# Mutating an antibody Fv against a 2Fe-2S ferredoxin-type protein

The target is a bacterial 2Fe-2S ferredoxin-type domain-containing protein.

Target (unprefixed residues): MPIVTLMPSGRFIEVPSGTLLFDAACRAGLPVASSCSAEAVCGKCVMKIQSGMEKLSAPTEHEKRLLLRDKREASERISCMVRLYGDCTVSTSYW

Starting Fv (heavy chain H:, light chain L:, each numbered sequentially): VH: EVQLVQSGAEVKKPGESLKISCRGSGYKYRLPVLGWVRQMPGKGLEWMGIINPSDSDTRYSPSFQGQVTISADKSINTAYLQWSSLKASDTAMYYCARMGGIRMDEDKGDQYWGQGTLVTVSS VL: DIQMTQSPSSLSASVGDRVTITCRASQSIGNSLNWYQQKPGKTPKLLIYAASKLASGVPSRFSGSGSGTDFTLTISSLQPEDFATYYCQQDYVDGKYSFGQGTKVEIK

The two are predicted to dock like this:
Amino acid sequence: MPIVTLMPSGRFIEVPSGTLLFDAACRAGLPVASSCSAEAVCGKCVMKIQSGMEKLSAPTEHEKRLLLRDKREASERISCMVRLYGDCTVSTSYW
Amino acid sequence: EVQLVQSGAEVKKPGESLKISCRGSGYKYRLPVLGWVRQMPGKGLEWMGIINPSDSDTRYSPSFQGQVTISADKSINTAYLQWSSLKASDTAMYYCARMGGIRMDEDKGDQYWGQGTLVTVSS
Amino acid sequence: DIQMTQSPSSLSASVGDRVTITCRASQSIGNSLNWYQQKPGKTPKLLIYAASKLASGVPSRFSGSGSGTDFTLTISSLQPEDFATYYCQQDYVDGKYSFGQGTKVEIK
Repeated sequence: MPIVTLMPSGRFIEVPSGTLLFDAACRAGLPVASSCSAEAVCGKCVMKIQSGMEKLSAPTEHEKRLLLRDKREASERISCMVRLYGDCTVSTSYW
Repeated sequence: EVQLVQSGAEVKKPGESLKISCRGSGYKYRLPVLGWVRQMPGKGLEWMGIINPSDSDTRYSPSFQGQVTISADKSINTAYLQWSSLKASDTAMYYCARMGGIRMDEDKGDQYWGQGTLVTVSS
Repeated sequence: DIQMTQSPSSLSASVGDRVTITCRASQSIGNSLNWYQQKPGKTPKLLIYAASKLASGVPSRFSGSGSGTDFTLTISSLQPEDFATYYCQQDYVDGKYSFGQGTKVEIK
């Protein structure tokens, strides 16, 4: 069962394998920026992957287009399009 | 099963350095975030800071920024609290704690606390 | 910095009494509020997290309520083992946690 660590708040949550990163962060009680209710349209629920990128689902072409459009860093993922398969640490500027 | 074991009590003089430890153990031990808490004699609890041992990402409470160093060695599941120059006002009990984990399928909070390390700094 | 203010500083109550303790945050913290119990000479114990959720193994006579800036811990029927000091603590979004000053509960 993956553990997601959310920095800088220091919260963590143990979730079933295949859980959406967005859902894990919301269940941990942290605000997640979204204008699309996690429907992968707006690209605003971006998180930095501090560690464990290799434990996450690979980006779809749709996710890649949104990340490129918004000029996101290589360490950044759209949380509503990411599934968790192992331990990771994630952050945003507003946690 | 999961345990946080702290180093033993310390008696020091003002101006001396000190490094105390908190070691995690348990069958399926994982230490995603550790915090340090001070309790001065007869006083309440004070958060000092937190560390993520996986990458040493460290966050200090404003009152403790620049006053102590929090560090970790993930290879031995140990976190540290360190002073370069102790003051008499550093006399306190110091706790380490594994912070605010929850399980999505149970929606329950768990925490683990070390037994405490008493630090006495004689004036 | 987020200041946490508890009220009262201490209280005395009888076994069976309903006891309430309040905690106020200096700014909105949503539901990011925990309650701890500490008995003399012991380590702190988590009672309530996320303002209202009971931690593992905590008796159901303990409950938490509130959101934003105003929070309450309630003990519905005080028991002799509830003699302790209670702390609220915020774990809002920046890793800079803070505790309230504590409330000592004495049982007559």

All structures and outcomes come from computational prediction rather than measurement.

## Design 1

L:S32→E puts an acid in CDR-L1. The starting Fv has no reliable docking position, so the serine has no assignable partners. Predicted binding is weaker, and the placement stays uncertain.

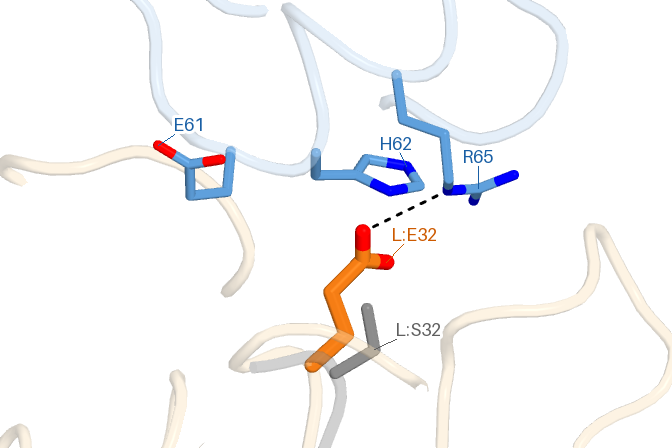
L:S32→E near E61, H62 and R65, with the old binder overlaid on the new pose (old side chain gray, new orange, target blue). The close-ups each come from a single predicted structure, whose polar contacts are dashed; the discussion ignores those that don't recur across predictions.

## Design 2

H:S54→E in CDR-H2, H:R98→Y and H:G101→V in CDR-H3, and L:Y92→F in CDR-L3 replace residues without known contacts. The combination comes out behind the start in the prediction. With no dependable pose, the cause is unclear.

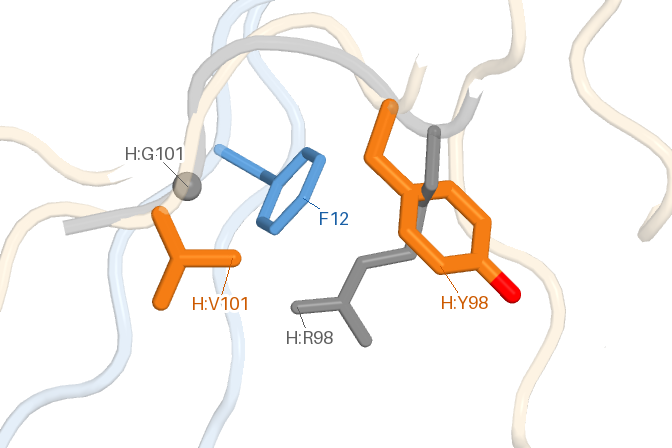
H:R98→Y and H:G101→V with target F12.

## Design 3

H:S54→N alone swaps the unplaced serine's hydroxyl for an amide. This is a poorer predicted binder than the start, again without a defined interface.

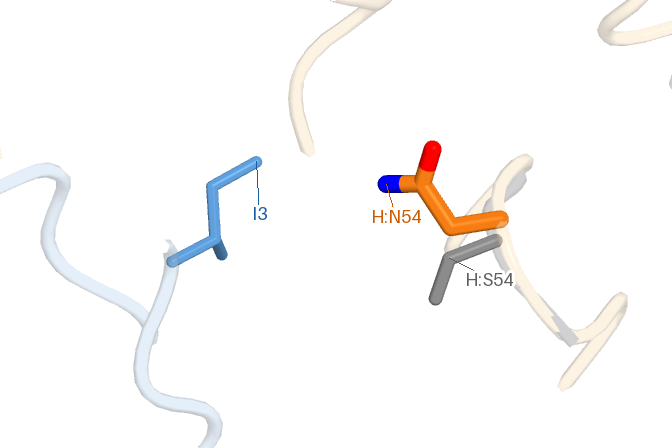
H:S54→N near I3, with the old binder overlaid on the new pose.

## Design 4

H:S54→D puts a short acid at the same position. It is predicted to diminish binding. Neither amide nor acid settles the docking, and no contacts explain the preference for serine.

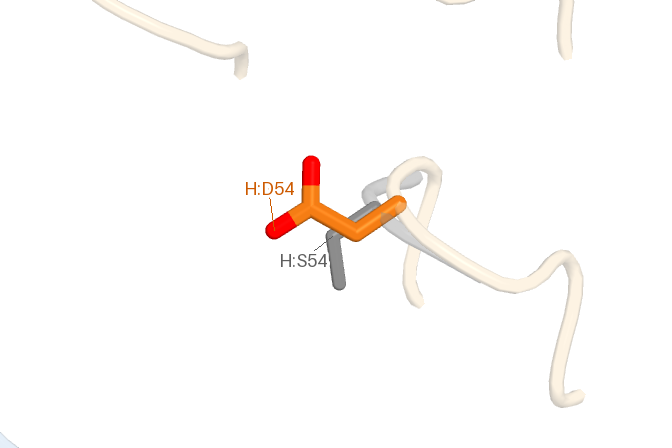
H:S54→D, with the old binder overlaid on the new pose and no target residue close enough to draw.

## Design 5

H:R59→W trades a CDR-H2 cation, its partners undefined, for a large aromatic ring. Predicted binding is weaker than at the start, and the model still cannot place the Fv.

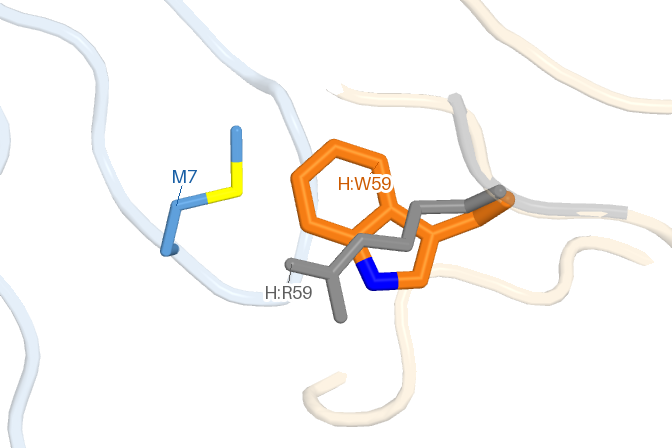
H:R59→W near M7, with the old binder overlaid on the new pose.

## Design 6

H:S54→A accompanies H:G101→D and H:I102→L in CDR-H3, all at sites without established contacts. The design falls behind the start in the prediction, its pose too uncertain to say why.

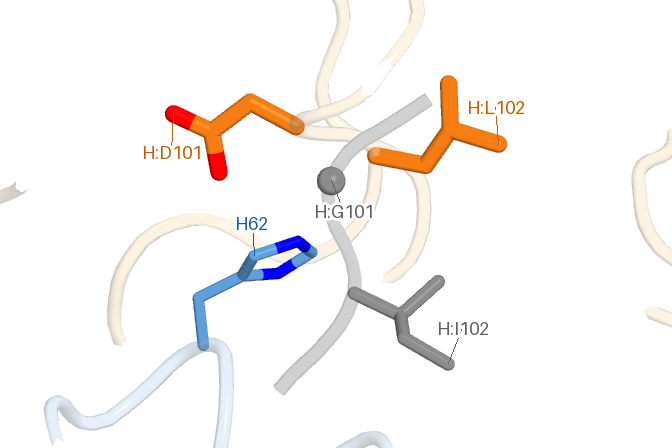
H:I102→L and H:G101→D near H62, with the old binder overlaid on the new pose.

## Design 7

L:Y97→H replaces a CDR-L3 tyrosine, also without assigned partners, with a smaller polar ring. This is a better predicted binder and becomes the best design so far. The Fv now docks convincingly, with the histidine hydrogen-bonded to the backbone of target S9. The compact ring may fit this loop more easily.

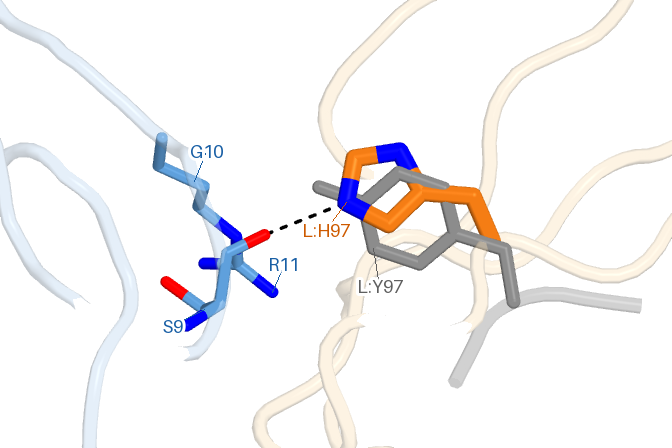
L:Y97→H with target S9, G10 and R11.

## Design 8

H:V33→T, H:D55→A and L:G95→T are made on design 7. The CDR-H1 valine rests on G10, the CDR-H2 aspartate hydrogen-bonds to Q50, and the CDR-L3 glycine grazes P8 and S9.

Predicted binding is much weaker, and the defined pose is lost. Removing the Q50 bond, adding polarity beside G10 or crowding the P8 loop could each contribute.

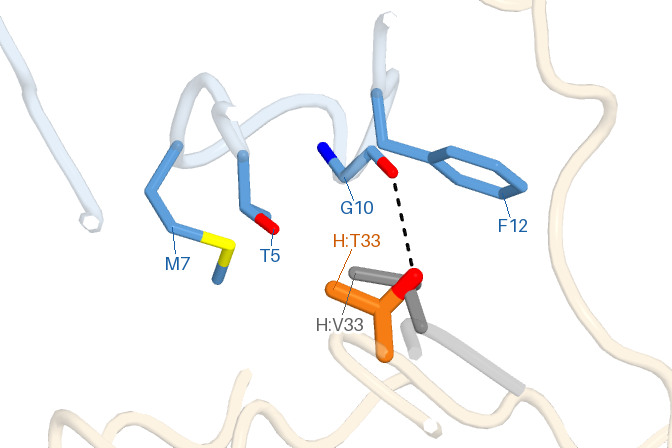
H:V33→T with target T5, M7, G10 and F12.

## Design 9

H:P32→G removes a CDR-H1 proline that lies against F12. Predicted binding is essentially unchanged, and design 7 stays. Glycine only brushes F12, suggesting that the proline's contact is dispensable.

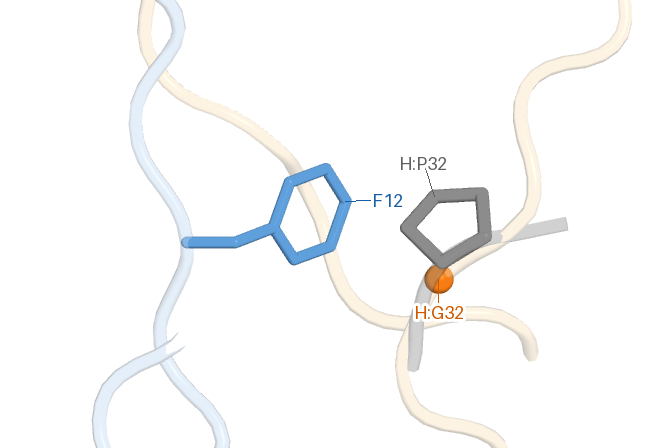
H:P32→G with target F12.

## Design 10

H:D55→Y, L:S32→G and L:V93→I alter the aspartate bonded to Q50, a serine hydrogen-bonded to R11, and a CDR-L3 valine touching P31 and W95.

The result is a far poorer predicted binder than design 7, and docking becomes uncertain again. Losing the polar contacts is a plausible cause. Design 8 also replaced H:D55, though neither design isolates it.

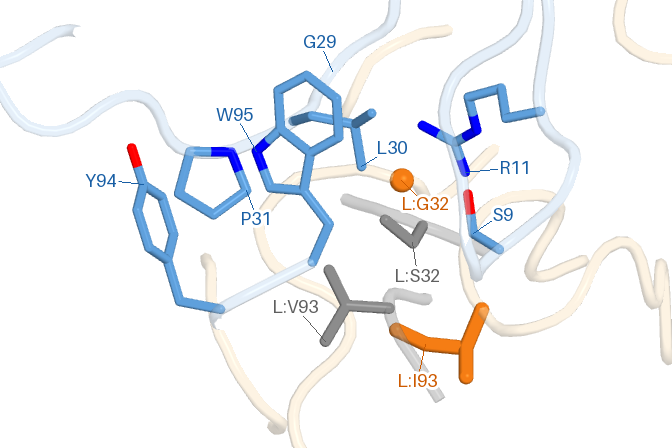
L:V93→I and L:S32→G with target R11, P31, W95 and their neighbors.

## Design 11

H:V33→P changes the valine on G10, while H:G100→V and H:G101→F add side chains to CDR-H3 glycines that skim F12.

Together they are predicted to boost binding greatly, and all are carried forward. H:P33 covers T5, G10 and F12; H:V100 forms a backbone-to-backbone hydrogen bond with F12; and H:F101 leans on F12 and E14. L:H97 also packs against S9. Pairing with the target strand while covering its aromatic ring probably outweighs H:R30's lost contacts with M1, I3 and D87.

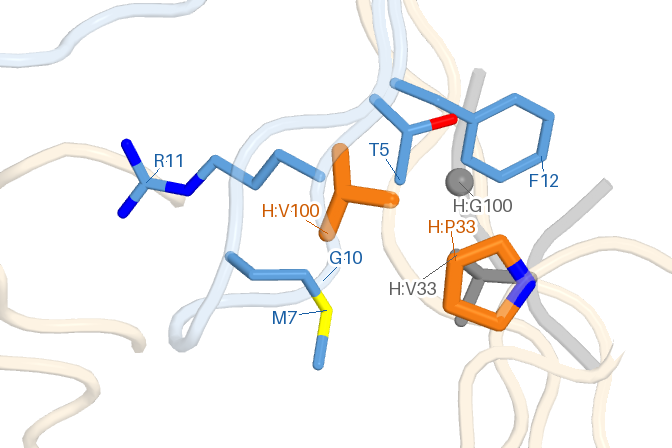
H:V33→P and H:G100→V with target T5, M7, G10, R11 and F12.

## Design 12

The mutations are H:V100→I, H:F101→S, L:V93→S and the reversion L:H97→Y. Beforehand, H:V100 pairs with the F12 backbone, H:F101 contacts F12 and E14, L:V93 meets Y94 and W95, and L:H97 bonds to S9.

This comes out far behind design 11 in the prediction. Isoleucine keeps the backbone pairing, and tyrosine bonds to the backbone of both P8 and S9. However, H:S101 no longer reaches E14 and L:S93 just grazes W95, so reduced packing may be responsible.

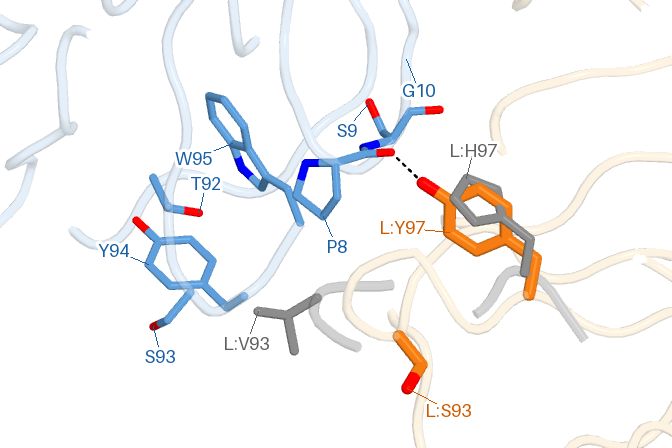
L:H97→Y and L:V93→S with target P8, S9, Y94, W95 and their neighbors.

## Design 13

H:R30→K changes a CDR-H1 arginine with no persistent contact, and H:M99→G removes a CDR-H3 methionine resting on G10.

Predicted binding is stronger than for design 11, making this the best design so far. The lysine has no steady partner either, and the glycine lightly touches G10 and F12. H:P33 trades F12 for M7, and L:H97 loses its S9 hydrogen bond. These contacts do not readily explain the gain, though less bulk may let CDR-H3 settle against the strand.

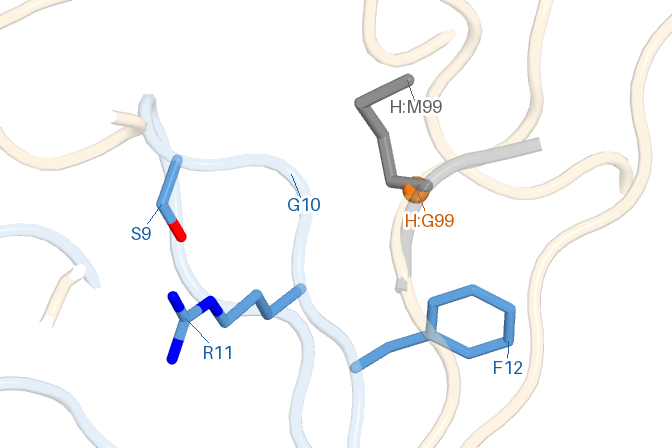
H:M99→G with target S9, G10, R11 and F12.

## Design 14

L:K53→R changes a CDR-L2 lysine in glancing contact with the target's helical R27. The prediction is about level with design 13, which is retained. Arginine packs against R27 but brings like charges together, and the effects may cancel.

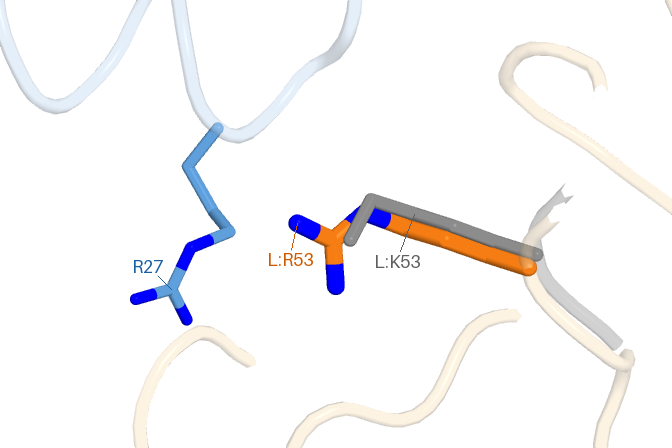
L:K53→R with target R27.

## Design 15

H:I50→T and H:D57→V in CDR-H2 join H:D107→T in CDR-H3. The isoleucine skims M7 through G10, H:D57 touches M7 and hydrogen-bonds to Q50, and H:D107 brushes R27.

The set is predicted to diminish binding sharply relative to design 13. None of the replacements holds a steady contact, and the Fv shifts. H:M104 gains contacts with M1 and E14, but H:D55 loses Q50, H:R59 loses P8 and H:R98 loses F12. Valine's side chain cannot hydrogen-bond, so a disrupted polar network at Q50 is one likely factor.

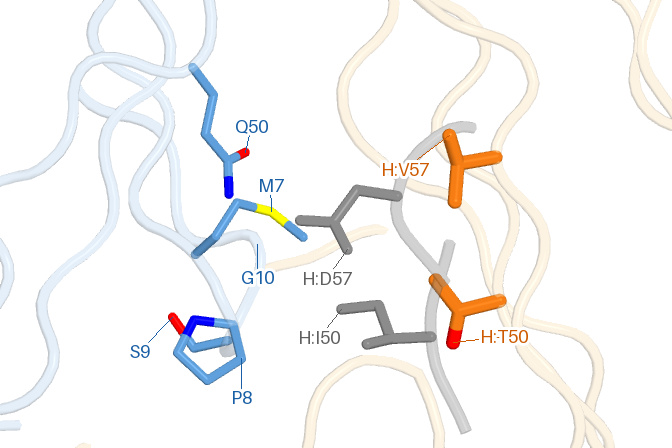
H:I50→T and H:D57→V with target M7 through G10 and Q50.

## Design 16

H:G99→W and H:V100→D come with L:Y92→M and L:V93→M. The glycine lies lightly against G10 and F12, H:V100 pairs with the F12 backbone, L:Y92 contacts P31 and Y94, and L:V93 grazes W95.

This is a much poorer predicted binder than design 13. Tryptophan covers G10, R11 and F12, but H:D100 loses the backbone bond and both methionines merely skim W95. H:M104 exchanges I13 for D23, and L:S32 loses its bond to the G29 backbone. Bulk and charge here may disturb strand pairing, although the light-chain losses could matter too.

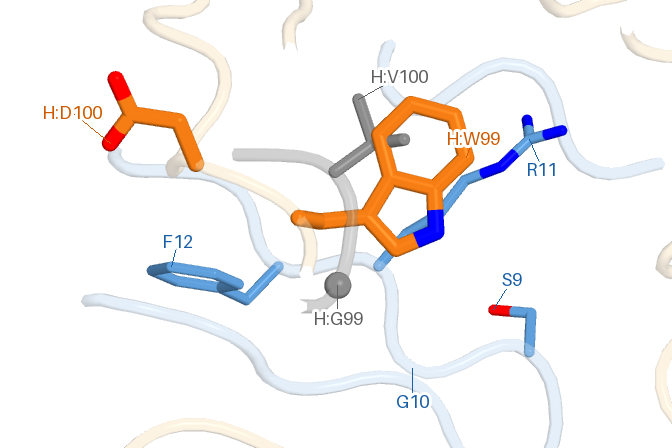
H:G99→W and H:V100→D with target S9, G10, R11 and F12.

## Design 17

H:P32→G, L:G30→I, L:S32→E and L:V93→S are made on design 13. The proline rests on F12, L:G30 in CDR-L1 has no lasting partner, L:S32 bonds to the G29 backbone, and L:V93 brushes W95.

The design comes out ahead in the prediction and is kept. L:I30 packs against P31, and L:E32 lies along L30, P31 and W95, while L:S93 loses steady contact. H:G32 only grazes F12, but H:K30 and H:P33 now pack there, and the lysine forms a salt bridge with E14. These gains plausibly outweigh lost packing of H:M104 on I13 and L:Y92 on P31. L:S32→E alone was unfavorable in design 1, so either its effect depends on context or its companions compensate.

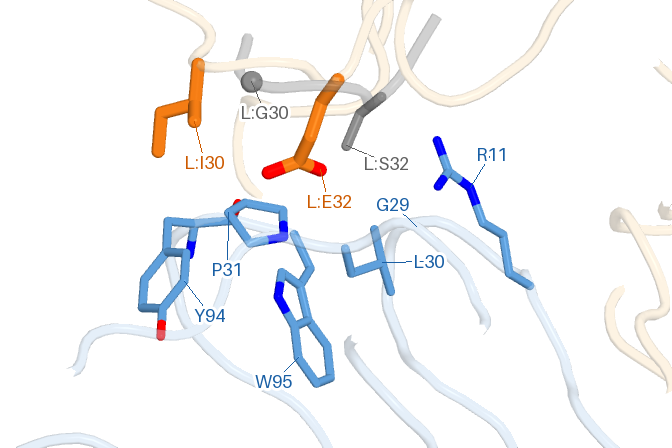
L:S32→E and L:G30→I with target L30, P31, W95 and their neighbors.

## What this target wants

Design 17 is the overall best, with a confidently modelled interface and far stronger predicted binding than the start.

Final Fv: VH: EVQLVQSGAEVKKPGESLKISCRGSGYKYKLGPLGWVRQMPGKGLEWMGIINPSDSDTRYSPSFQGQVTISADKSINTAYLQWSSLKASDTAMYYCARGVFIRMDEDKGDQYWGQGTLVTVSS VL: DIQMTQSPSSLSASVGDRVTITCRASQSIINELNWYQQKPGKTPKLLIYAASKLASGVPSRFSGSGSGTDFTLTISSLQPEDFATYYCQQDYSDGKHSFGQGTKVEIK

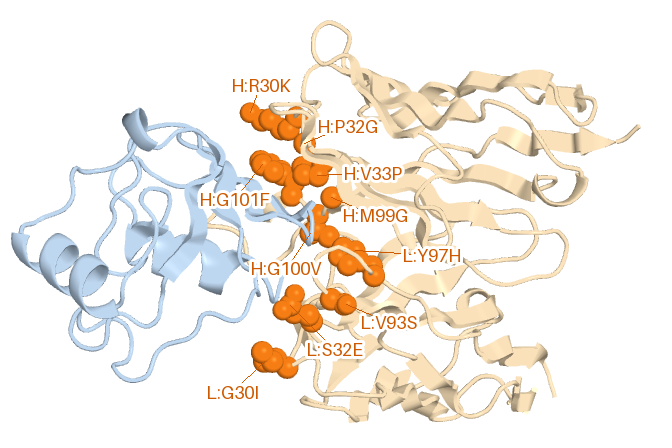
The final complex, target pale blue and binder pale orange, with side chains changed from the start as orange spheres.

The predictions favor a CDR-H3 that pairs its backbone with the target's F12–E14 strand, through H:V100, H:I102 and H:M104. Nonpolar side chains suit the surrounding surface: H:P33 and H:F101 cover F12, H:I102 meets I13 and A28, and L:I30 reaches P31. The favored models also keep H:99 small and a histidine at L:97 beside S9.

Around this core, they favor complementary polar groups. H:K30 and H:R103 form salt bridges with E14, L:D91 pairs with R11, and H:D55, H:D57 and H:R59 hydrogen-bond to Q50.

They disfavor combinations that remove the acids facing Q50, shrink H:F101, or put bulk at H:99 and charge at H:100, although none of these effects is isolated. Extra positive-side-chain packing against R27 brings no predicted gain.